Target, a MaoC-like domain-containing protein from Chloroflexota: MTIIKEIGDKLPELHKQVTQEQIERYAHASGDFNPIHLDPEFAKLSSFGRIVAHGMLILSFLSEMLTTSFGQSWLENGRLKVRFRSPVHPDDVVTAFGSVTKVTDTDKGHHVACVIGCRNQNGEVVISGEASLYPNSE

Starting binder, a nanobody (VHH): QVQLVESGGGLVQPGRSLRLSCAASGYTVSRRAMAWYRQAPGKQRELVASIFRTGLTAYADSVKGRFTISRDNGKNTVYLQMNSLKPEDTAVYYCNVPARDYWGQGTQVTVSS

Modelled complex:
């Protein structure tokens, strides 16, 4: 397990291309068949104008980056607060990113806080938020 | 006005096959996601198989490799081919249009020696 401890440390970026097949597989796995994700005619009439990916699918990329960065400790005691800023469409490339903004020594060990997010291929922020954890779970 | 009519259920011995049909009217099966669910006595309804507009198919882990969802656009019908049936597959099987929450009446499948 690699521990990232210093303010300014960057988390390893995660790059994902979002495809319609991936969206369809997520619909099956989650049970979320909302036509905004699956039906181009429905999506065309919506405020988005196009199919959008499930927000939770995109959030999963961020969760994957955090798990890769902090391992089991993220799974055991991680906290995540996010806002969805922009939609993701089929064939977009989404990059998860983050950096350490605070490290606090406590009786329980180091408490680490990160700013985190996802951006698309045009640099638009899709998700913004914060993550925190105790990397050496007690 | 949408109707989904399931057929093809019945009583079969373990290891045998059944083919379920879902004939749709008032709705075009080729343009939307279609699904099969099942509900065993005392259990919650569970998603078994999906077929999507793109042609992609997906399955519950418990039936993967044994069940195949397909459709015939000319007959506006969705199928569930169920091979190597097990007693655990005993349930009422429902055809479903998930995007519109349309359900058929169900067809009973019983796998028993």
């Amino acid at each position: 397990m690699t521990i990232i401890k210093e303010i300014g440390d960057k988390l390893p970026e995660l790059h994902k291309q979002v495809t319609q097949e991936q969206i369809e597989r997520y619909a099956h796995a989650s049970g979320d068949f909302n036509p905004i994700h699956l039906d181009p005619e429905f999506a065309k009439l919506s405020s988005f104008g196009r199919i959008v990916a499930h927000g939770m699918l995109i959030l999963s990329f961020l969760s994957e980056m955090l798990t890769t960065s902090f391992g089991q400790s993220w799974l055991e005691n991680g906290r995540l607060k996010v806002r969805f800023r922009s939609p993701v469409h089929p064939d977009d490339v989404v990059t998860a990113f983050g950096s350490v903004t605070k490290v606090t020594d406590t009786d329980k060990g180091h408490h680490v806080a990160c700013v985190i997010g996802c951006r698309n291929q045009n640099g638009e922020v899709v998700i913004s938020g914060e993550a925190s954890l105790y990397p050496n779970s007690e | 006005q949408v109707q989904l009519v399931e057929s093809g259920g019945g009583l079969v011995q373990p290891g045998r096959s059944l083919r379920l049909s879902c004939a749709a009217s008032g709705y075009t099966v080729s343009r939307r996601a279609m699904a099969w669910y099942r509900q065993a006595p005392g259990k919650q309804r569970e998603l078994v198989a999906s077929i999507f507009r793109t042609g992609l198919t997906a399955y519950a882990d418990s039936v993967k490799g044994r069940f195949t969802i397909s459709r015939d656009n000319g007959k506006n019908t969705v199928y569930l081919q169920m091979n190597s049936l097990k007693p655990e597959d005993t349930a009422v099987y429902y055809c479903n249009v998930p995007a519109r929450d349309y359900w058929g009446q169900g067809t009973q499948v019983t796998v028993s020696s």

The site is mostly helical and pairs acidic residues, including target E24 and D39, with the rings of H28 and F33. The nanobody initially rests CDR2 against target E24 and H28, CDR3 against F33 and P35, and CDR1 against F33 and D39. Residues are numbered sequentially along each chain, not by an antibody convention.

All structures and binding effects described here are computed predictions, not measurements. Each variant is built from and compared with the reference, the best design up to that point.

## Variant 1: T54N and L56H

The T54N/L56H variant, set against the starting reference, is predicted to be a weaker binder. In CDR2, N54 keeps threonine's hydrogen bond to target E24 but loses its packing. H56 also bonds to E24, giving up leucine's contacts with target E21 and R25. The added polar contact apparently does not repay the lost packing, and the reference stands.

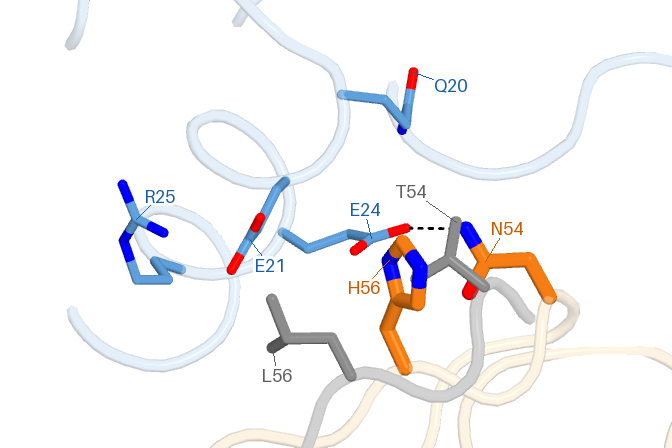
L56H and T54N near target Q20, E21, E24 and R25, with old side chains gray, new ones orange and target residues blue. In every panel, a dashed line is a polar contact in that particular model; a bond that most other predictions lack is treated as absent in the text.

## Variant 2: F52R and A99W

As a variant of the reference, F52R/A99W is expected to bind far more weakly. It has no reliable pose. In the reference, F52 of CDR2 lies against target E24, A27, H28, F33 and L38, while A99 of CDR3 meets P35. A charge on that largely nonpolar patch, or tryptophan's bulk in place of a methyl group, could be responsible. Neither is kept.

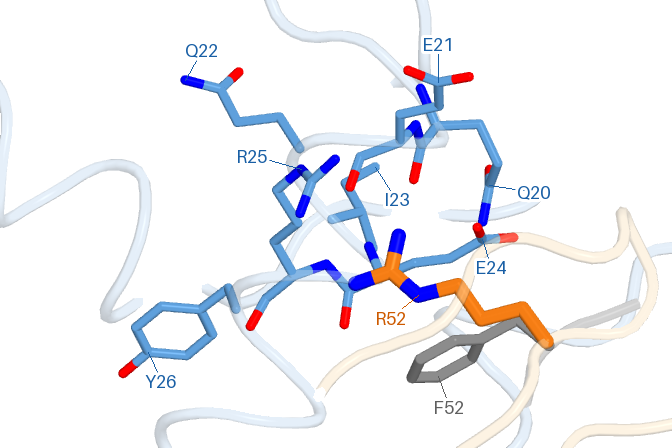
F52R overlaid on the reference pose, near target residues Q20 to Y26.

## Variant 3: F52Y and P98I

F52Y/P98I versus the reference: the variant is predicted to bind tighter. Y52 has a narrower footprint than phenylalanine, on target E24 and L38, and I98 in CDR3 takes over proline's contact with target F33. Binder T54 gains packing on Q20 and a backbone hydrogen bond to E24, while binder L47 and S50 leave H28. CDR2 may be better seated, though neither substitution can be credited alone. Both carry forward.

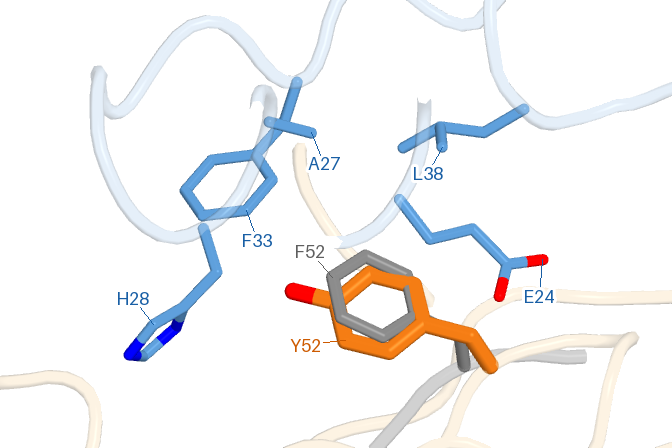
F52Y with target E24, A27, H28, F33 and L38.

## Variant 4: A58Y and A99G

The A58Y/A99G variant is a stronger binder than the reference in the predictions. At CDR2 position 58, tyrosine replaces alanine against target H28, plausibly offering the histidine ring a broader surface. G99 only grazes target F33, where alanine now packs in the reference, and framework L47 loses that contact too. Glycine may let CDR3 settle more easily, but the two effects are not separated. This pair joins the reference.

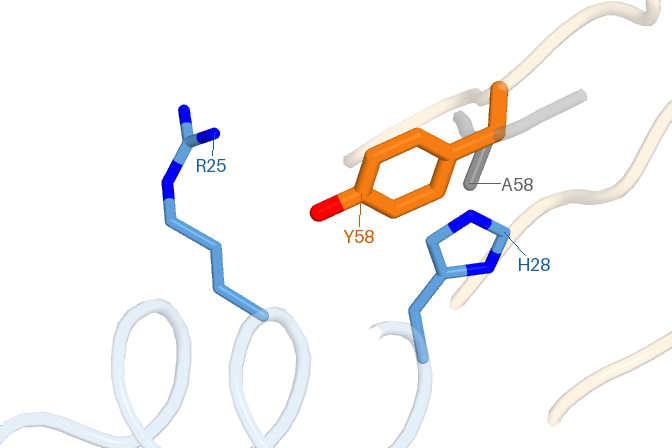
A58Y beside target R25 and H28.

## Variant 5: Y52N and G99S

As a variant of the reference, Y52N/G99S is predicted to be a much weaker binder. No dependable complex emerges. Asparagine is probably too short and polar to replace the Y52 ring on target E24 and L38, and serine adds a side chain where G99 skims target F33. The reference is unchanged.

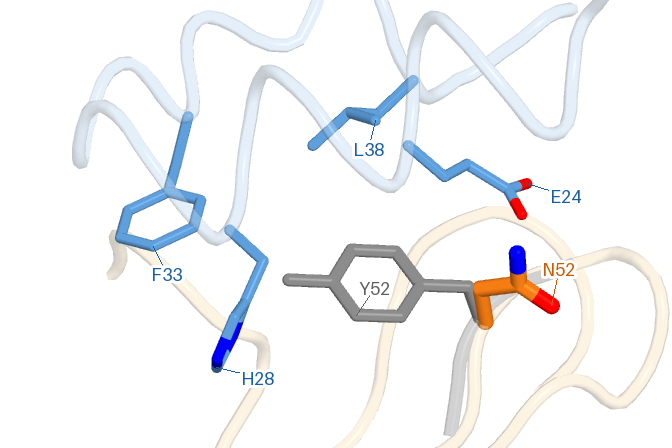
Y52N overlaid on the reference pose, with target E24, H28, F33 and L38.

## Variant 6: Y58S and I98H

Y58S/I98H against the reference: modelled binding is far weaker. The pose is uncertain, so only the old contacts are informative. Serine removes the ring lying on target H28, and histidine puts a polar group where isoleucine meets target F33. Since the small alanine serves at position 58 in earlier designs, lost size alone seems an incomplete explanation. Both substitutions are dropped.

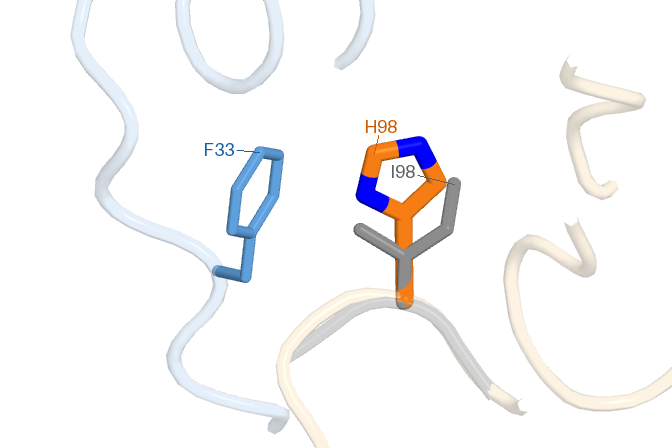
I98H overlaid on the reference pose, beside target F33.

## Variant 7: Y27L and T57I

The Y27L/T57I variant, compared with the reference, is predicted to be a stronger binder. Binder Y27 in CDR1 only brushes target D39, and neither L27 nor position 57 in CDR2, before or after, makes a steady target contact. The one gain is remote: R100 of CDR3 packs against target F42. Direct contacts do not explain the result, which may reflect a change in loop shape. The variant becomes the reference.

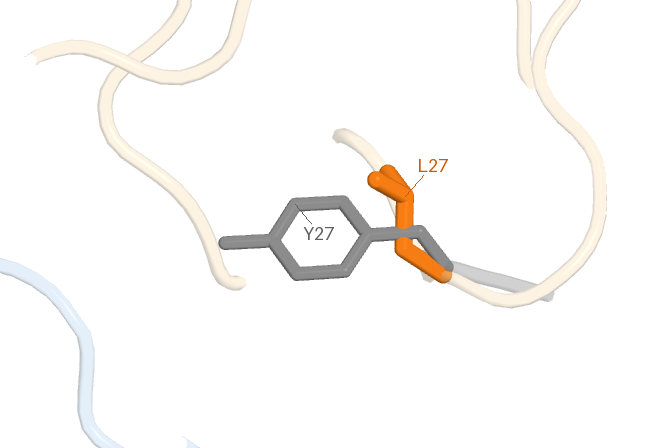
Y27L, with the old binder overlaid on the new pose and no target residue close enough to draw.

## Variant 8: R53Y and G99K

As a variant of the reference, R53Y/G99K is expected to be a far weaker binder. In CDR2, Y53 retains packing on target Q20 and P40 and reaches I51, but loses arginine's hydrogen bond to Q20 and the backbone bond to E24. K99 packs on target F33, while neighboring binder R100 leaves P35 and F42. A new salt bridge from binder R31 to target E41 apparently cannot offset these losses. The reference stays.

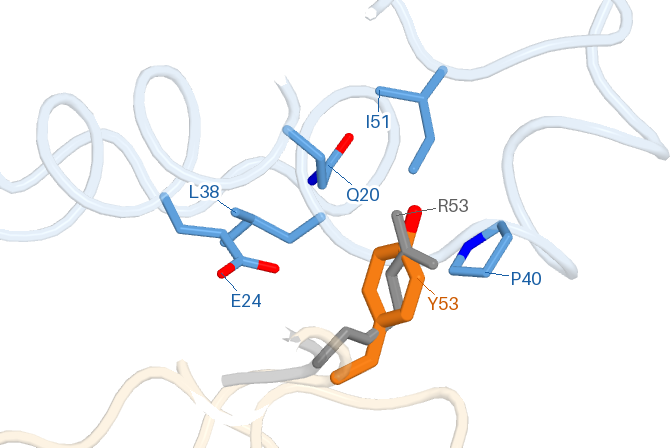
R53Y among target Q20, E24, L38, P40 and I51.

## Variant 9: Y52R and L56I

Y52R/L56I versus the reference: the variant is predicted to bind much more weakly. It cannot be placed with confidence. Arginine might seem a partner for target E24, but it removes the ring that also covers L38. Isoleucine branches closer to the backbone than leucine and may fit differently against target E24 and R25. Neither is retained.

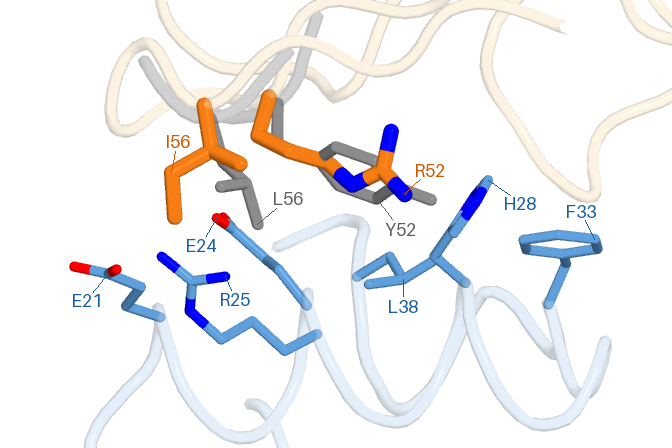
Y52R and L56I overlaid on the reference pose, with target E21, E24, R25, H28, F33 and L38.

## Variant 10: Y52F and L56F

The Y52F/L56F variant, set against the reference, is a far weaker binder by prediction. F52 keeps target E24 and trades L38 for F33, while F56 contacts E24 and R25 just as leucine does. Such modest changes do not account for so large a drop. The missing hydroxyl or the extra bulk at 56 may matter, and the reference keeps Y52 and L56.

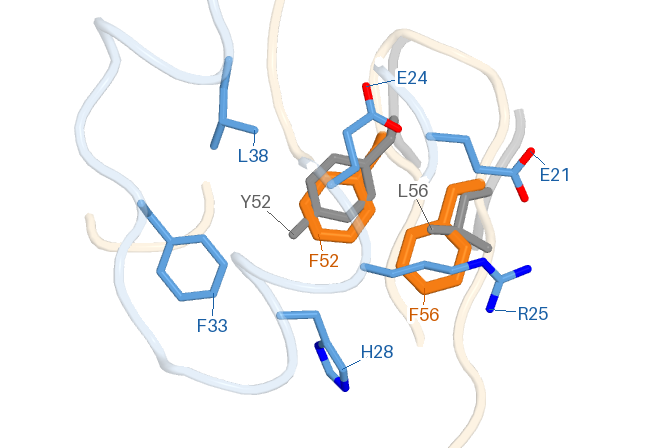
Y52F and L56F with target E21, E24, R25, H28, F33 and L38.

## Variant 11: T54R and G99L

As a variant of the reference, T54R/G99L has much weaker predicted binding. No trustworthy pose is found. Binder T54 nestles against target Q20, E21 and E24, bonding to E24 through both side chain and backbone. Arginine has a complementary charge but may be too long for that niche, and leucine may crowd CDR3 near target F33 and P35. Both are set aside.

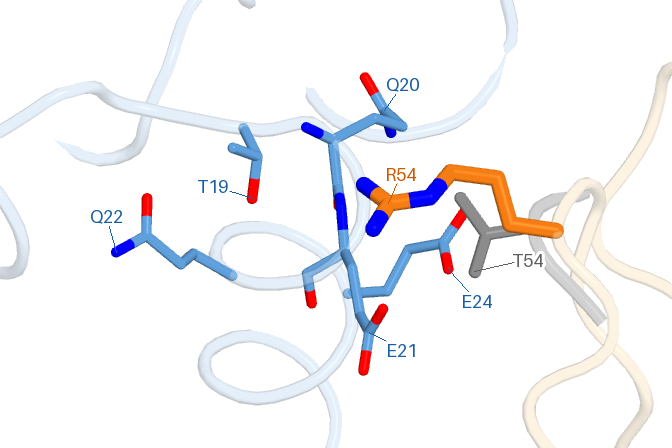
T54R overlaid on the reference pose, near target T19, Q20, E21, Q22 and E24.

## Variant 12: R53L and T54Y

R53L/T54Y against the reference: the variant is expected to bind far less tightly. L53 preserves the backbone hydrogen bond to target E24 but loses arginine's contacts with Q20 and P40. Y54 packs only on target Q20, without either of threonine's bonds to E24. Dismantling this polar network is the likely cost, and the reference holds.

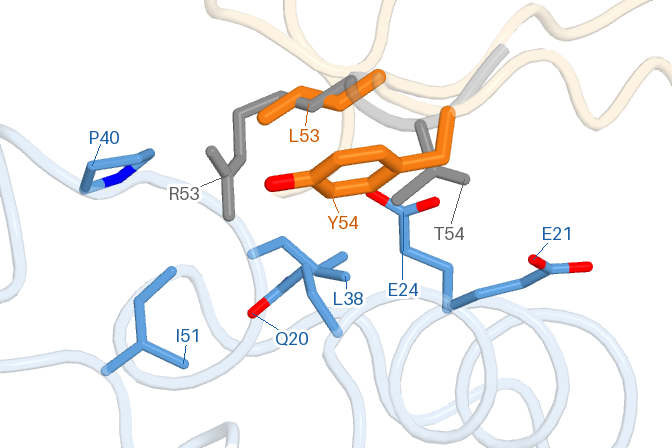
R53L and T54Y with target Q20, E21, E24, L38, P40 and I51.

## Variant 13: R31K and R100Y

The R31K/R100Y variant is predicted to bind about as well as the reference. In CDR1, lysine is as peripheral as arginine, just skimming target P40. Y100 keeps target P35 and exchanges the salt bridge to D39 for a hydrogen bond. Its position no longer contacts F42, and binder R32 stops packing on E41. A neutral donor thus seems adequate at 100, but with no clear gain the reference remains.

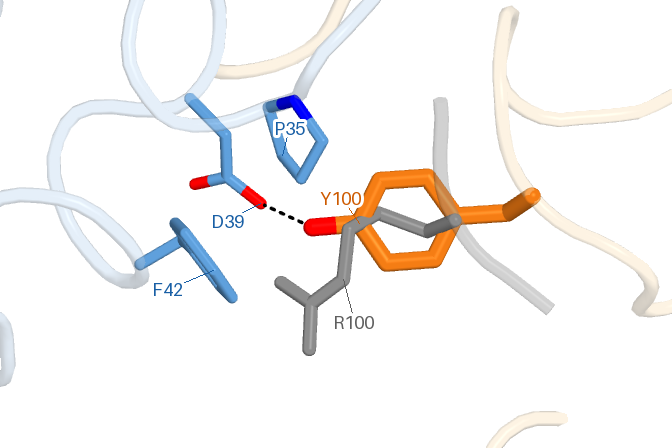
R100Y beside target P35, D39 and F42.

## Variant 14: Y52I and Y58K

As a variant of the reference, Y52I/Y58K is modelled as a far weaker binder. Its placement on the target is unresolved. Both CDR2 tyrosines go at once: isoleucine is hydrophobic but lacks a flat face for target E24 and L38, and lysine puts a flexible cation by target H28, not far from R25. Either could be costly, and neither carries forward.

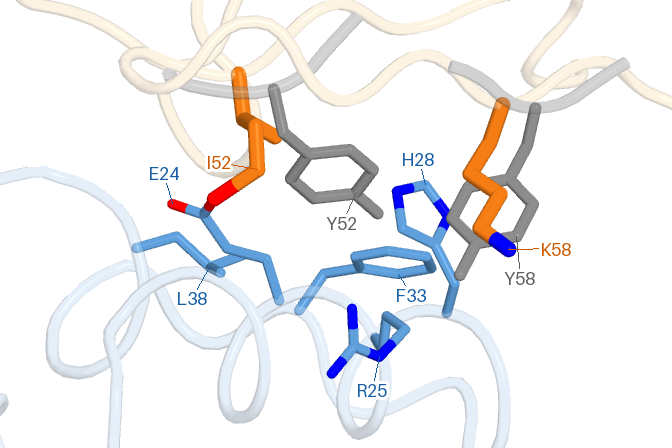
Y52I and Y58K with target E24, R25, H28, F33 and L38.

## Variant 15: Y52G and L56R

Y52G/L56R versus the reference: predicted binding is much weaker. G52 hardly reaches target E24 and leaves L38 uncovered. R56 forms a salt bridge with target E21 but also lies against R25, a like charge. Binder T54 loses its packing and backbone bond to E24, suggesting that CDR2 loosens despite the new ion pair. The reference is retained.

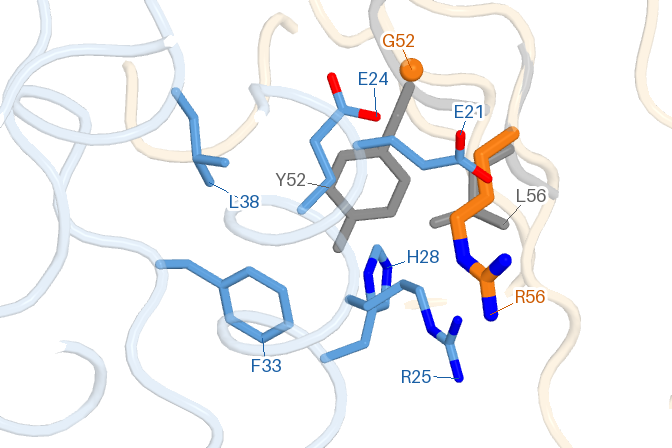
L56R and Y52G with target E21, E24, R25, H28, F33 and L38.

## Variant 16: V97H and G99F

The V97H/G99F variant, set against the reference, is predicted to be a weaker binder. In CDR3, H97 loses valine's faint contact with target D39. F99 packs on target P35 and D39, while binder R100 loses P35, F42 and its salt bridge to D39. The ring appears to displace the arginine, and a new salt bridge from binder R31 to target E41 seems insufficient compensation. Neither substitution is adopted.

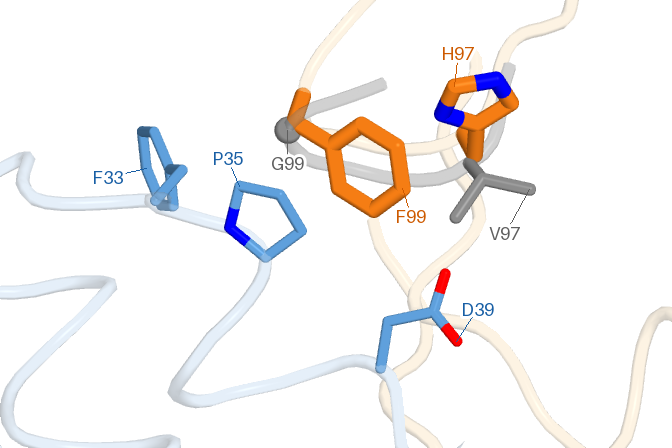
G99F and V97H near target F33, P35 and D39.

## What the target asks of a binder

The best design is variant 7, which carries Y27L, F52Y, T57I, A58Y, P98I and A99G. It has a confidently modelled interface and is predicted to bind far better than the starting nanobody.

Final sequence: QVQLVESGGGLVQPGRSLRLSCAASGLTVSRRAMAWYRQAPGKQRELVASIYRTGLIYYADSVKGRFTISRDNGKNTVYLQMNSLKPEDTAVYYCNVIGRDYWGQGTQVTVSS

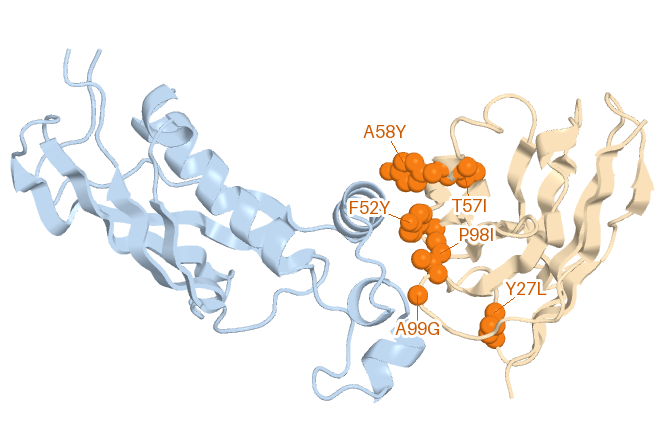
The final complex, with the target pale blue, the binder pale orange and side chains that differ from the start as orange spheres.

The predictions favor a CDR2 that combines packing with hydrogen bonds around target E24. That means tyrosine at binder position 52 over E24 and L38, arginine at 53 reaching Q20 and P40, a compact threonine at 54 bonding to E24, leucine at 56 along E24 and R25, and tyrosine at 58 against H28.

In CDR3 they favor hydrophobic I98 on target F33, glycine at 99, and a residue at 100, arginine or tyrosine, that covers P35 while bonding to D39. Binder R32, never substituted, supplies a further salt bridge to D39. Binder L27 and I57 belong to the favored design without steadily touching the target.

The changes to avoid are loss of the ring at 52, bulky residues at 54 or 99, hydrophobic replacements for R53, and new salt bridges that come at the expense of existing packing. Because every variant changes two positions, these preferences for single residues remain inferences.